The starting design is a 126-residue nanobody with no reliably defined position on its target, a TusA family sulfurtransferase from Gammaproteobacteria. All complexes here are computed models, and the binding outcomes drawn from them are predictions, not measurements.

Target sequence: MTAPTTVDARGLLCPMPVIRVQDKARGLSSGSRLELLATDAGVHVDVPAWCRVHGHVVKACYEQDGEISMLIELGGALPGNNP

Starting nanobody: QVQLQESGGGLVQAGGSLRLSCAASGNSVDDLNMGWYRQAPGKERELVASIVRTGRPNYADSVKGRFTISRDNAKNTVYLQMNSLKPEDTAVYYCAASKNPAIYIRNIDDIKYDYWGQGTQVTVSS

In silico complex, binder last:
Amino acid sequence: MTAPTTVDARGLLCPMPVIRVQDKARGLSSGSRLELLATDAGVHVDVPAWCRVHGHVVKACYEQDGEISMLIELGGALPGNNP
Amino acid sequence: QVQLQESGGGLVQAGGSLRLSCAASGNSVDDLNMGWYRQAPGKERELVASIVRTGRPNYADSVKGRFTISRDNAKNTVYLQMNSLKPEDTAVYYCAASKNPAIYIRNIDDIKYDYWGQGTQVTVSS
Repeated sequence: MTAPTTVDARGLLCPMPVIRVQDKARGLSSGSRLELLATDAGVHVDVPAWCRVHGHVVKACYEQDGEISMLIELGGALPGNNP
Repeated sequence: QVQLQESGGGLVQAGGSLRLSCAASGNSVDDLNMGWYRQAPGKERELVASIVRTGRPNYADSVKGRFTISRDNAKNTVYLQMNSLKPEDTAVYYCAASKNPAIYIRNIDDIKYDYWGQGTQVTVSS
């Protein structure tokens, strides 16, 4: 229903972008969408890995002029899992 | 199968404002890359503004600071707010969409749009 929440991590090196996303995700419910802005190419490895561990999904990733815009959809707690 | 319908065009004096709407059906707008193109008589169609699935907007230099693209997921609609209009903005404005299933795109300008509206005329009088 709402626009994705933006997490601006441009200029930060891994693992800082994924930490920023994780911190923002704590305040959001399952089904929420986040936009990560980053410049460190390590997010292409770190963020999908983080998503797999927590049941989140990378929905899209766009890059222009060295800036990465990555859309993440948060999963919910699985049965038997607590956040 | 995506269908797009533009509205909001018309005649306006220079310095005025218009808001164009593009209502989409057949797909959620938050799962589409959406764009507004314009074509003036005798000129090539040009990208005016786009909003990709992440929500990131992009603007042509000629409209930056005057035009704002946005989307309303509840209404499944994309808007182009056009302020400080100039006679040079006179054109047919087209809404365009790309279904891009979780694709990595290295340059937003390389997005290819597969679905197009019929266009809406914007005329700015001096």

Numbering runs sequentially along each chain. Every change lies in the binder's recognition loops, CDR1, CDR2 and CDR3. Each design is built from and compared with the reference, the best design so far.

## Design 1

Does changing tyrosine 104 to leucine and isoleucine 105 to proline compromise binding?

Result: No, predicted binding is about the same, and the reference stays. CDR3 loses an aromatic ring and gains a backbone constraint, but neither version sits clearly enough to assign contacts.

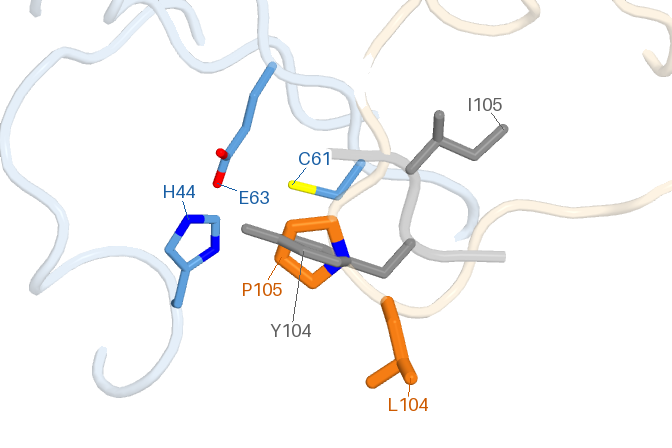
Tyrosine 104 to leucine and isoleucine 105 to proline, with the old binder overlaid on the new pose, old side chains gray, new ones orange, and target His44, Cys61 and Glu63 blue. Dashes in these pictures mark polar contacts in a single prediction; the description keeps to bonds found in a majority of the models.

## Design 2

What is expected from asparagine 33 to tryptophan and arginine 106 to tyrosine?

Result: Binding is predicted to be impaired relative to the reference. Aromatic rings replace polar groups in CDR1 and CDR3, but placement remains uncertain, leaving the decline unexplained.

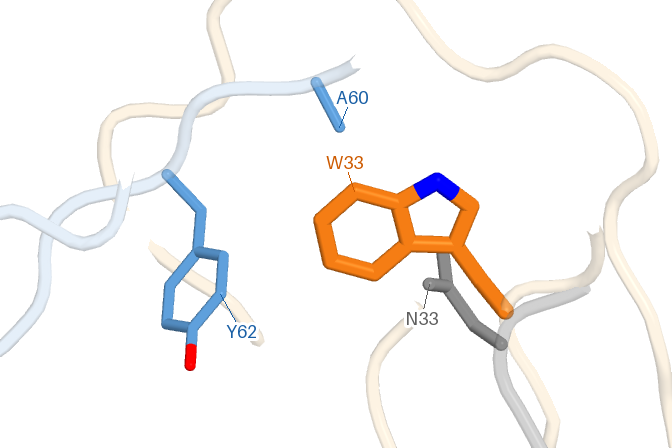
Asparagine 33 to tryptophan, with target Ala60 and Tyr62.

## Design 3

Aspartate 30 to serine with asparagine 100 to glycine: good or bad for binding?

Result: Bad; predicted binding drops. CDR1 loses a charge and CDR3 gains flexibility, with no dependable contacts to show which matters.

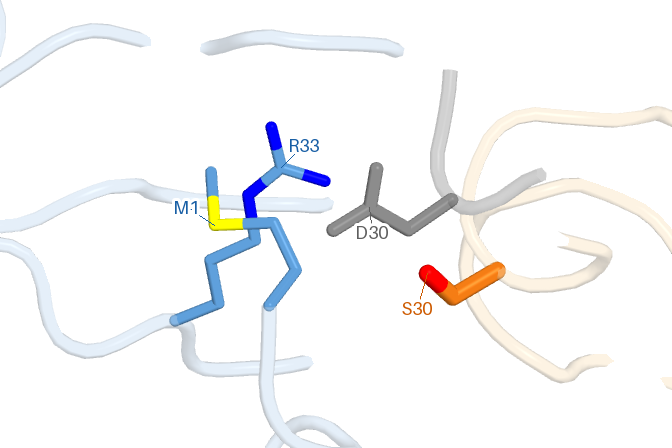
Aspartate 30 to serine, with target Met1 and Arg33.

## Design 4

True or false: changing tyrosine 104 to proline and isoleucine 108 to proline boosts affinity?

Result: False; computed affinity goes down. The prolines may constrain CDR3 unhelpfully, but the binder still has no clear position, and neither can be blamed alone.

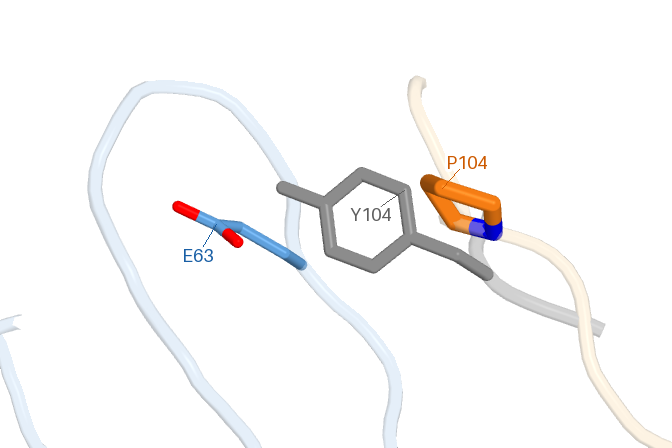
Tyrosine 104 to proline, with target Glu63 and the old binder overlaid on the new pose.

## Design 5

Would arginine 53 to methionine with isoleucine 108 to asparagine be a step backward?

Result: No, a predicted step forward, and both changes enter the reference. The binder now takes a definite position. In CDR2, Met53 makes a backbone hydrogen bond to target Tyr62, while Asn108 in CDR3 grazes target Gln64. Removing arginine's charge may suit the neighborhood of target Lys59, although neither change is tested alone.

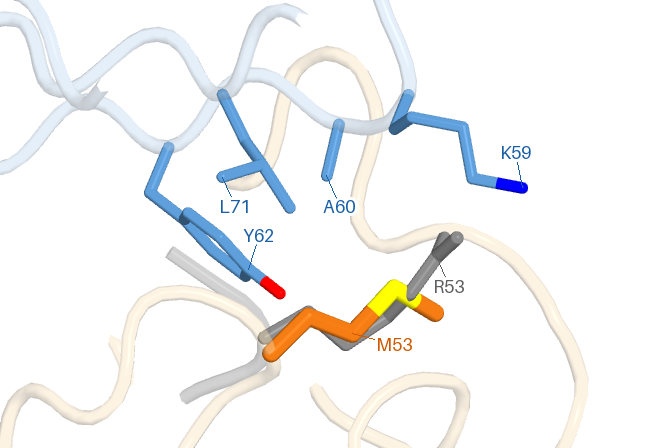
Arginine 53 to methionine, with target Lys59, Ala60, Tyr62 and Leu71.

## Design 6

Does changing threonine 54 to asparagine and arginine 106 to methionine compromise binding?

Result: Yes, predicted binding suffers, and placement becomes uncertain. In the reference, Thr54 rests against target Glu35, Tyr62 and Leu71, while Arg106 only brushes target Glu63. Asparagine lacks threonine's methyl group and may pack less well.

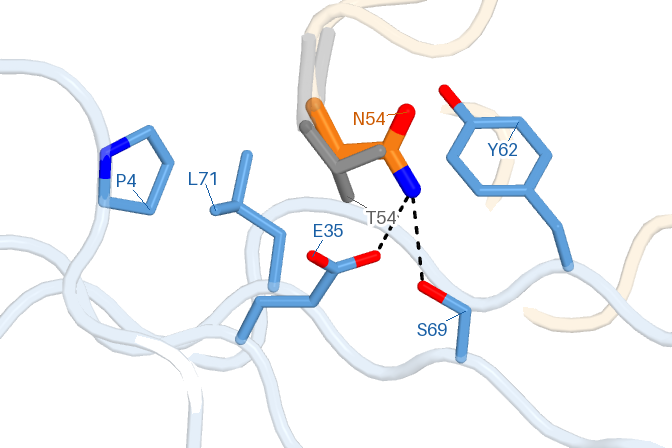
Threonine 54 to asparagine, with target Glu35, Tyr62 and Leu71.

## Design 7

What is expected from isoleucine 105 to methionine and asparagine 108 to threonine?

Result: Predicted binding is comparable, so the reference stands. Met105 loses isoleucine's packing against target Tyr62 but keeps the backbone hydrogen bond with target Glu63, which may cushion the change. Thr108 gives up only a marginal contact with target Gln64.

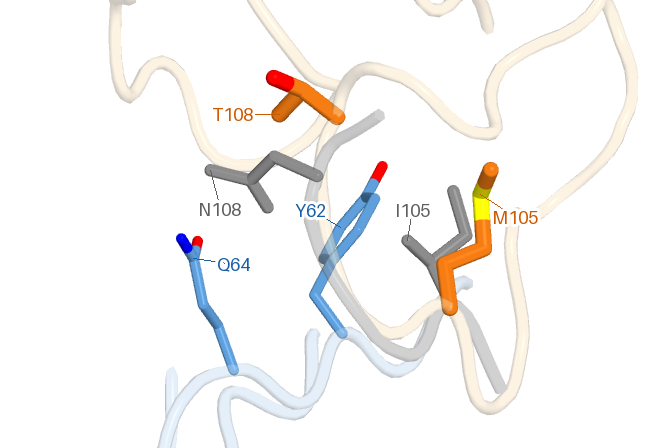
Isoleucine 105 to methionine and asparagine 108 to threonine, with target Tyr62 and Gln64.

## Design 8

Alanine 102 to valine with asparagine 108 to histidine: good or bad for binding?

Result: Neither; modelled binding holds steady, and neither change is kept. In CDR3, Ala102 lies against target Tyr62, whereas the larger valine merely skims target Cys61. His108 finds no lasting partner. The lost contacts seem to matter little here.

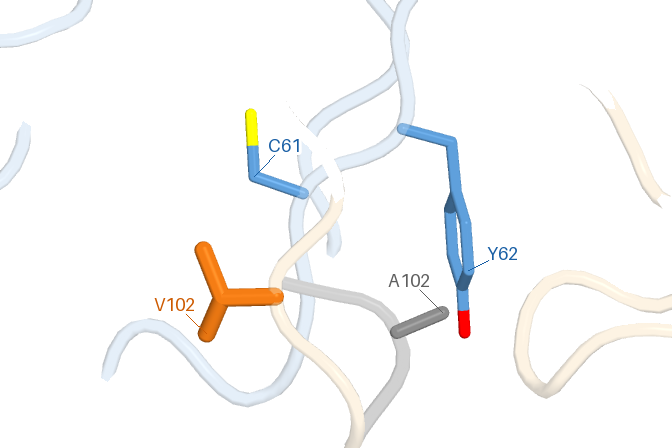
Alanine 102 to valine, with target Cys61 and Tyr62.

## Design 9

True or false: changing isoleucine 105 to valine and arginine 106 to lysine boosts affinity?

Result: True, predicted affinity goes up, and this becomes the reference. Val105 retains the contacts with target Tyr62 and Glu63 and adds a backbone hydrogen bond with target Cys61. Lys106 lightly touches target Glu63 and Gln64. Elsewhere, binder Arg56 gains packing against target Glu35 and Leu37, and binder Tyr104 hydrogen-bonds to Glu63. The smaller side chains may together let CDR3 pair more closely with the target strand.

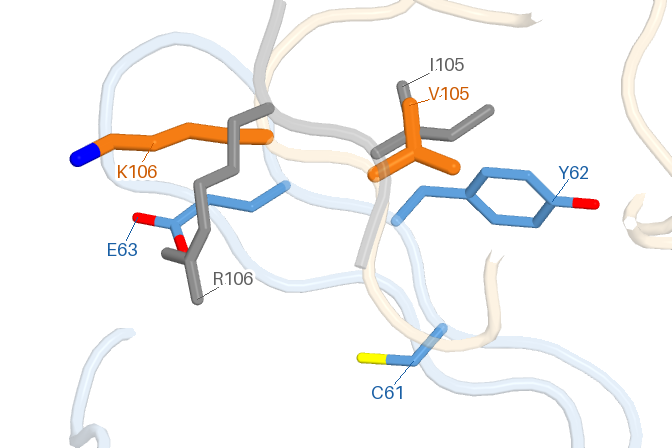
Isoleucine 105 to valine and arginine 106 to lysine, with target Cys61, Tyr62 and Glu63.

## Design 10

Would asparagine 33 to lysine with asparagine 100 to aspartate be a step backward?

Result: Yes, predicted binding worsens sharply, and the binder loses its defined position. Asn33 hydrogen-bonds to and presses against target Tyr62, while Asn100 only grazes target Lys59 and Ala60. A long, positive lysine may disrupt the tyrosine contact, though the aspartate could contribute.

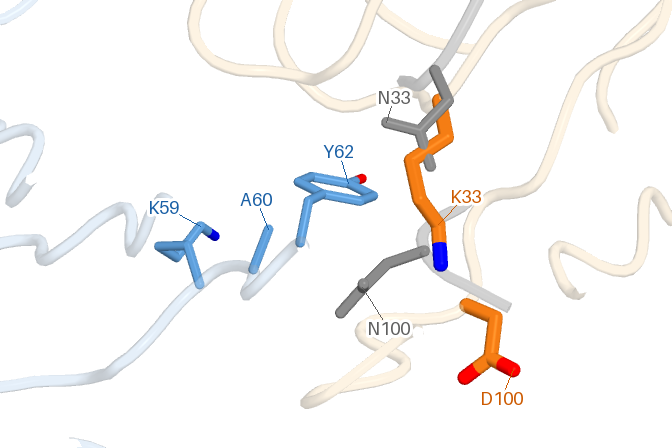
Asparagine 33 to lysine and asparagine 100 to aspartate, with target Lys59, Ala60 and Tyr62.

## Design 11

Does changing valine 52 to alanine and methionine 53 to leucine compromise binding?

Result: Yes, modelled binding weakens. Both CDR2 positions still contact target Tyr62, and Leu53 even adds packing against target Ala60 and Leu71. However, binder Asn33 stops packing against Tyr62, suggesting a looser fit around that ring.

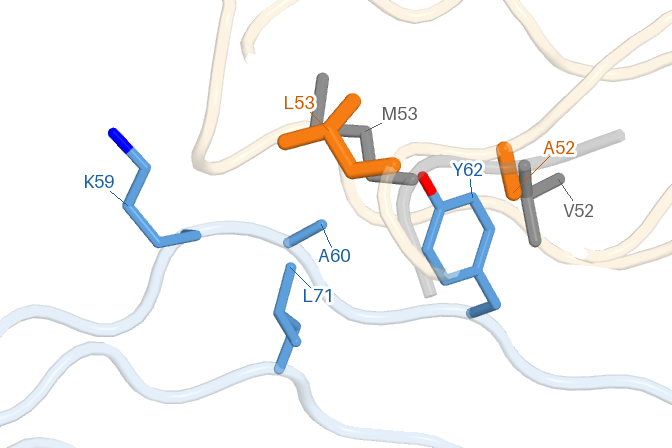
Valine 52 to alanine and methionine 53 to leucine, with target Ala60, Tyr62 and Leu71.

## Design 12

What is expected from methionine 53 to isoleucine and lysine 106 to arginine?

Result: Binding is predicted to be greatly impaired, with no reliable placement. Isoleucine branches beside the backbone, which may disturb the hydrogen bond Met53 makes to target Tyr62. Restoring arginine near target Glu63 may also undo part of the earlier gain.

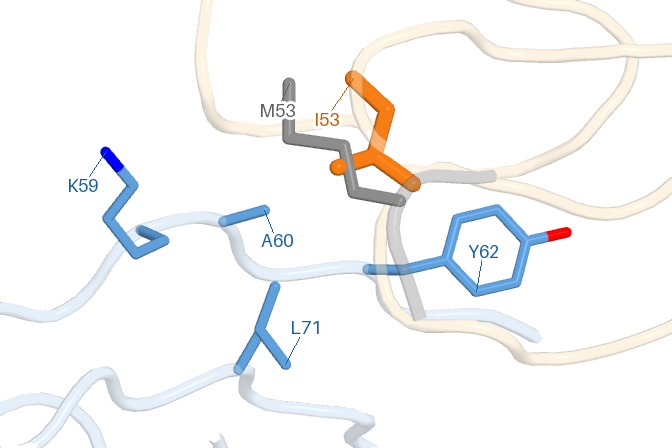
Methionine 53 to isoleucine, with target Lys59, Ala60, Tyr62 and Leu71.

## Design 13

Threonine 54 to phenylalanine with isoleucine 103 to serine: good or bad for binding?

Result: Bad; predicted binding drops steeply, and the pose becomes uncertain. Phenylalanine may be too large for threonine's place among target Glu35, Tyr62 and Leu71. Ile103 pairs its backbone with target Cys61, and serine may hold that extended shape less well.

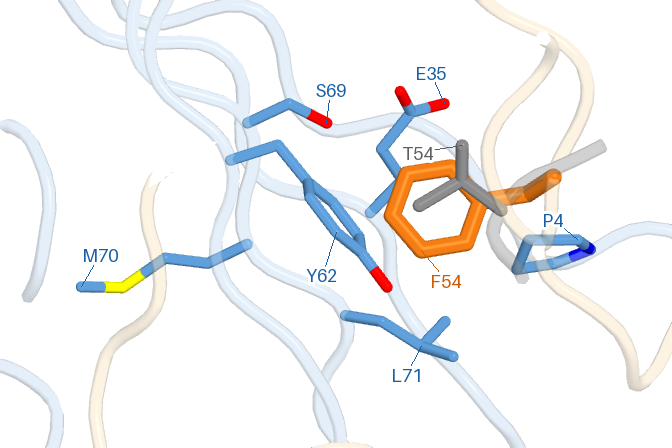
Threonine 54 to phenylalanine, with target Pro4, Glu35, Tyr62 and Leu71.

## Design 14

True or false: changing aspartate 31 to tryptophan and threonine 54 to tyrosine boosts affinity?

Result: False; computed affinity falls a long way, and no dependable pose remains. In CDR1, Asp31 forms salt bridges with target Arg33 and Lys59, which neutral tryptophan cannot replace. Another aromatic ring at binder position 54 may add crowding.

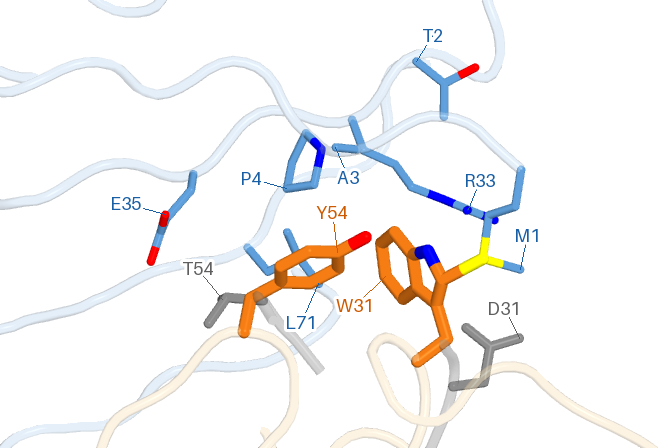
Aspartate 31 to tryptophan and threonine 54 to tyrosine, with target Pro4, Arg33, Glu35 and Leu71.

## Design 15

Would methionine 53 to isoleucine with asparagine 58 to leucine be a step backward?

Result: Yes, predicted binding worsens greatly, and placement is again unclear. Asn58 in CDR2 has no stable target contact, whereas Met53 bonds to target Tyr62. Suspicion falls on the isoleucine shared with design 12, though it is never tested alone.

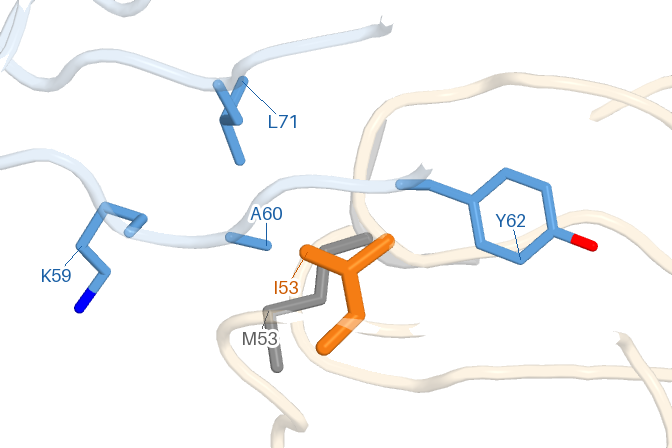
Methionine 53 to isoleucine, with target Ala60, Tyr62 and Leu71.

## Design 16

Does changing asparagine 33 to aspartate and asparagine 108 to proline compromise binding?

Result: It does not; predicted binding strengthens, and both changes are kept. Asp33 preserves the hydrogen bond and packing with target Tyr62, and its charge may reinforce that bond. Pro108 trades asparagine's hydrogen bond to target Gln64 for packing against Tyr62 and Gln64.

Binder Met53, Ala102 and Val105 gain packing against target Ala60, Val58 and His44, respectively, while binder Thr54, Arg56 and Tyr104 lose it against target Tyr62, Leu37 and His44. Pro108 also appears in design 4, so its value may depend on the surrounding sequence.

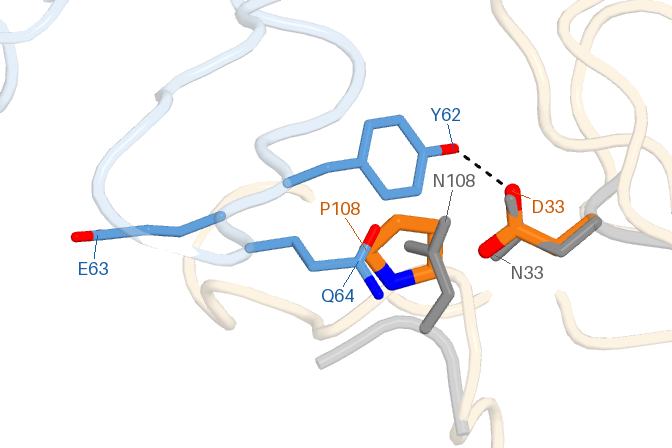
Asparagine 33 to aspartate and asparagine 108 to proline, with target Tyr62, Glu63 and Gln64.

## Design 17

What is expected from aspartate 31 to tyrosine and methionine 53 to tyrosine?

Result: Predicted binding is severely impaired. The binder shifts, and neither tyrosine holds a steady contact. Asp31's salt bridges disappear, as do Met53's contacts with target Ala60 and Tyr62 and the salt bridge from binder Arg56 to target Glu35. New CDR3 contacts with target Cys61 apparently cannot compensate.

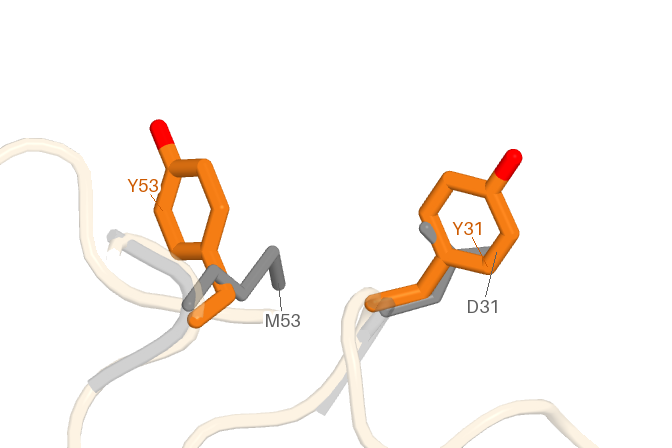
Aspartate 31 to tyrosine and methionine 53 to tyrosine, with the old binder overlaid on the new pose and no target residue close enough to draw.

## Design 18

Aspartate 30 to serine with valine 105 to tyrosine: good or bad for binding?

Result: Bad; modelled binding drops. Ser30 keeps the backbone hydrogen bond to target Arg33. Val105 nestles against target His44, Cys61 and Glu63, but tyrosine retains only His44, and binder Ala102 loses packing against target Val58 and Lys59. The bulky ring may push CDR3 away from the strand.

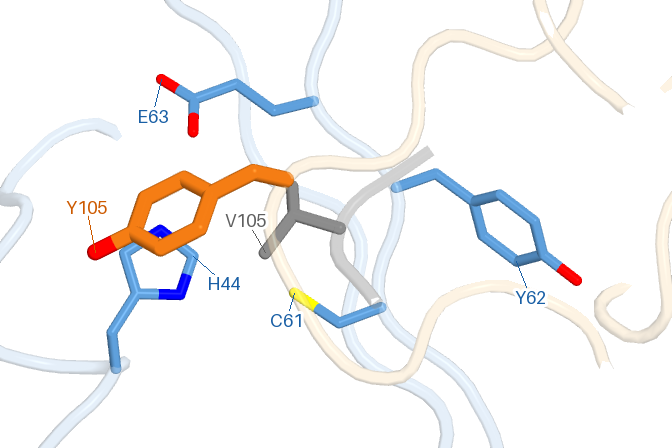
Valine 105 to tyrosine, with target His44, Cys61, Tyr62 and Glu63.

## What the predictions favor

Design 16 is the best overall, with far better predicted binding than the start and an interface modelled with moderate confidence. It carries asparagine 33 to aspartate, arginine 53 to methionine, isoleucine 105 to valine, arginine 106 to lysine and isoleucine 108 to proline.

Final sequence: QVQLQESGGGLVQAGGSLRLSCAASGNSVDDLDMGWYRQAPGKERELVASIVMTGRPNYADSVKGRFTISRDNAKNTVYLQMNSLKPEDTAVYYCAASKNPAIYVKNPDDIKYDYWGQGTQVTVSS

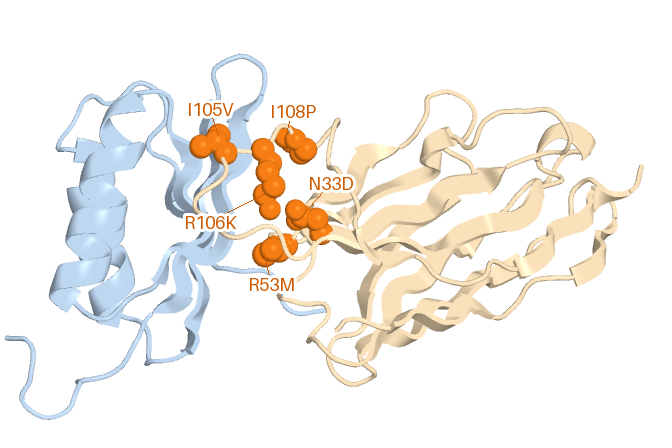
The whole final complex, with the target pale blue, the binder pale orange and side chains that differ from the start as orange spheres.

The predictions favor a binder that surrounds target Tyr62 and pairs with its strand. Binder Asp33, Val52, Met53, Lys106 and Pro108 all contact that tyrosine. In the final model, Lys106 supplies the backbone hydrogen bonds with target Cys61 and Glu63, while binder Asn107 and Asp109 hydrogen-bond to target Gln64. Complementary charges complete the site: binder Asp31 meets target Arg33 and Lys59, and binder Arg56 meets target Glu35.

Because the changes come in pairs, individual preferences remain inferences. On the binder, the models favor short acidic side chains at 31 and 33, flexible methionine at 53, compact valines at 52 and 105, threonine at 54, lysine at 106 and proline at 108. They argue against isoleucine at 53, lysine at 33, and bulky aromatic rings at 31, 33, 53, 54 or 105.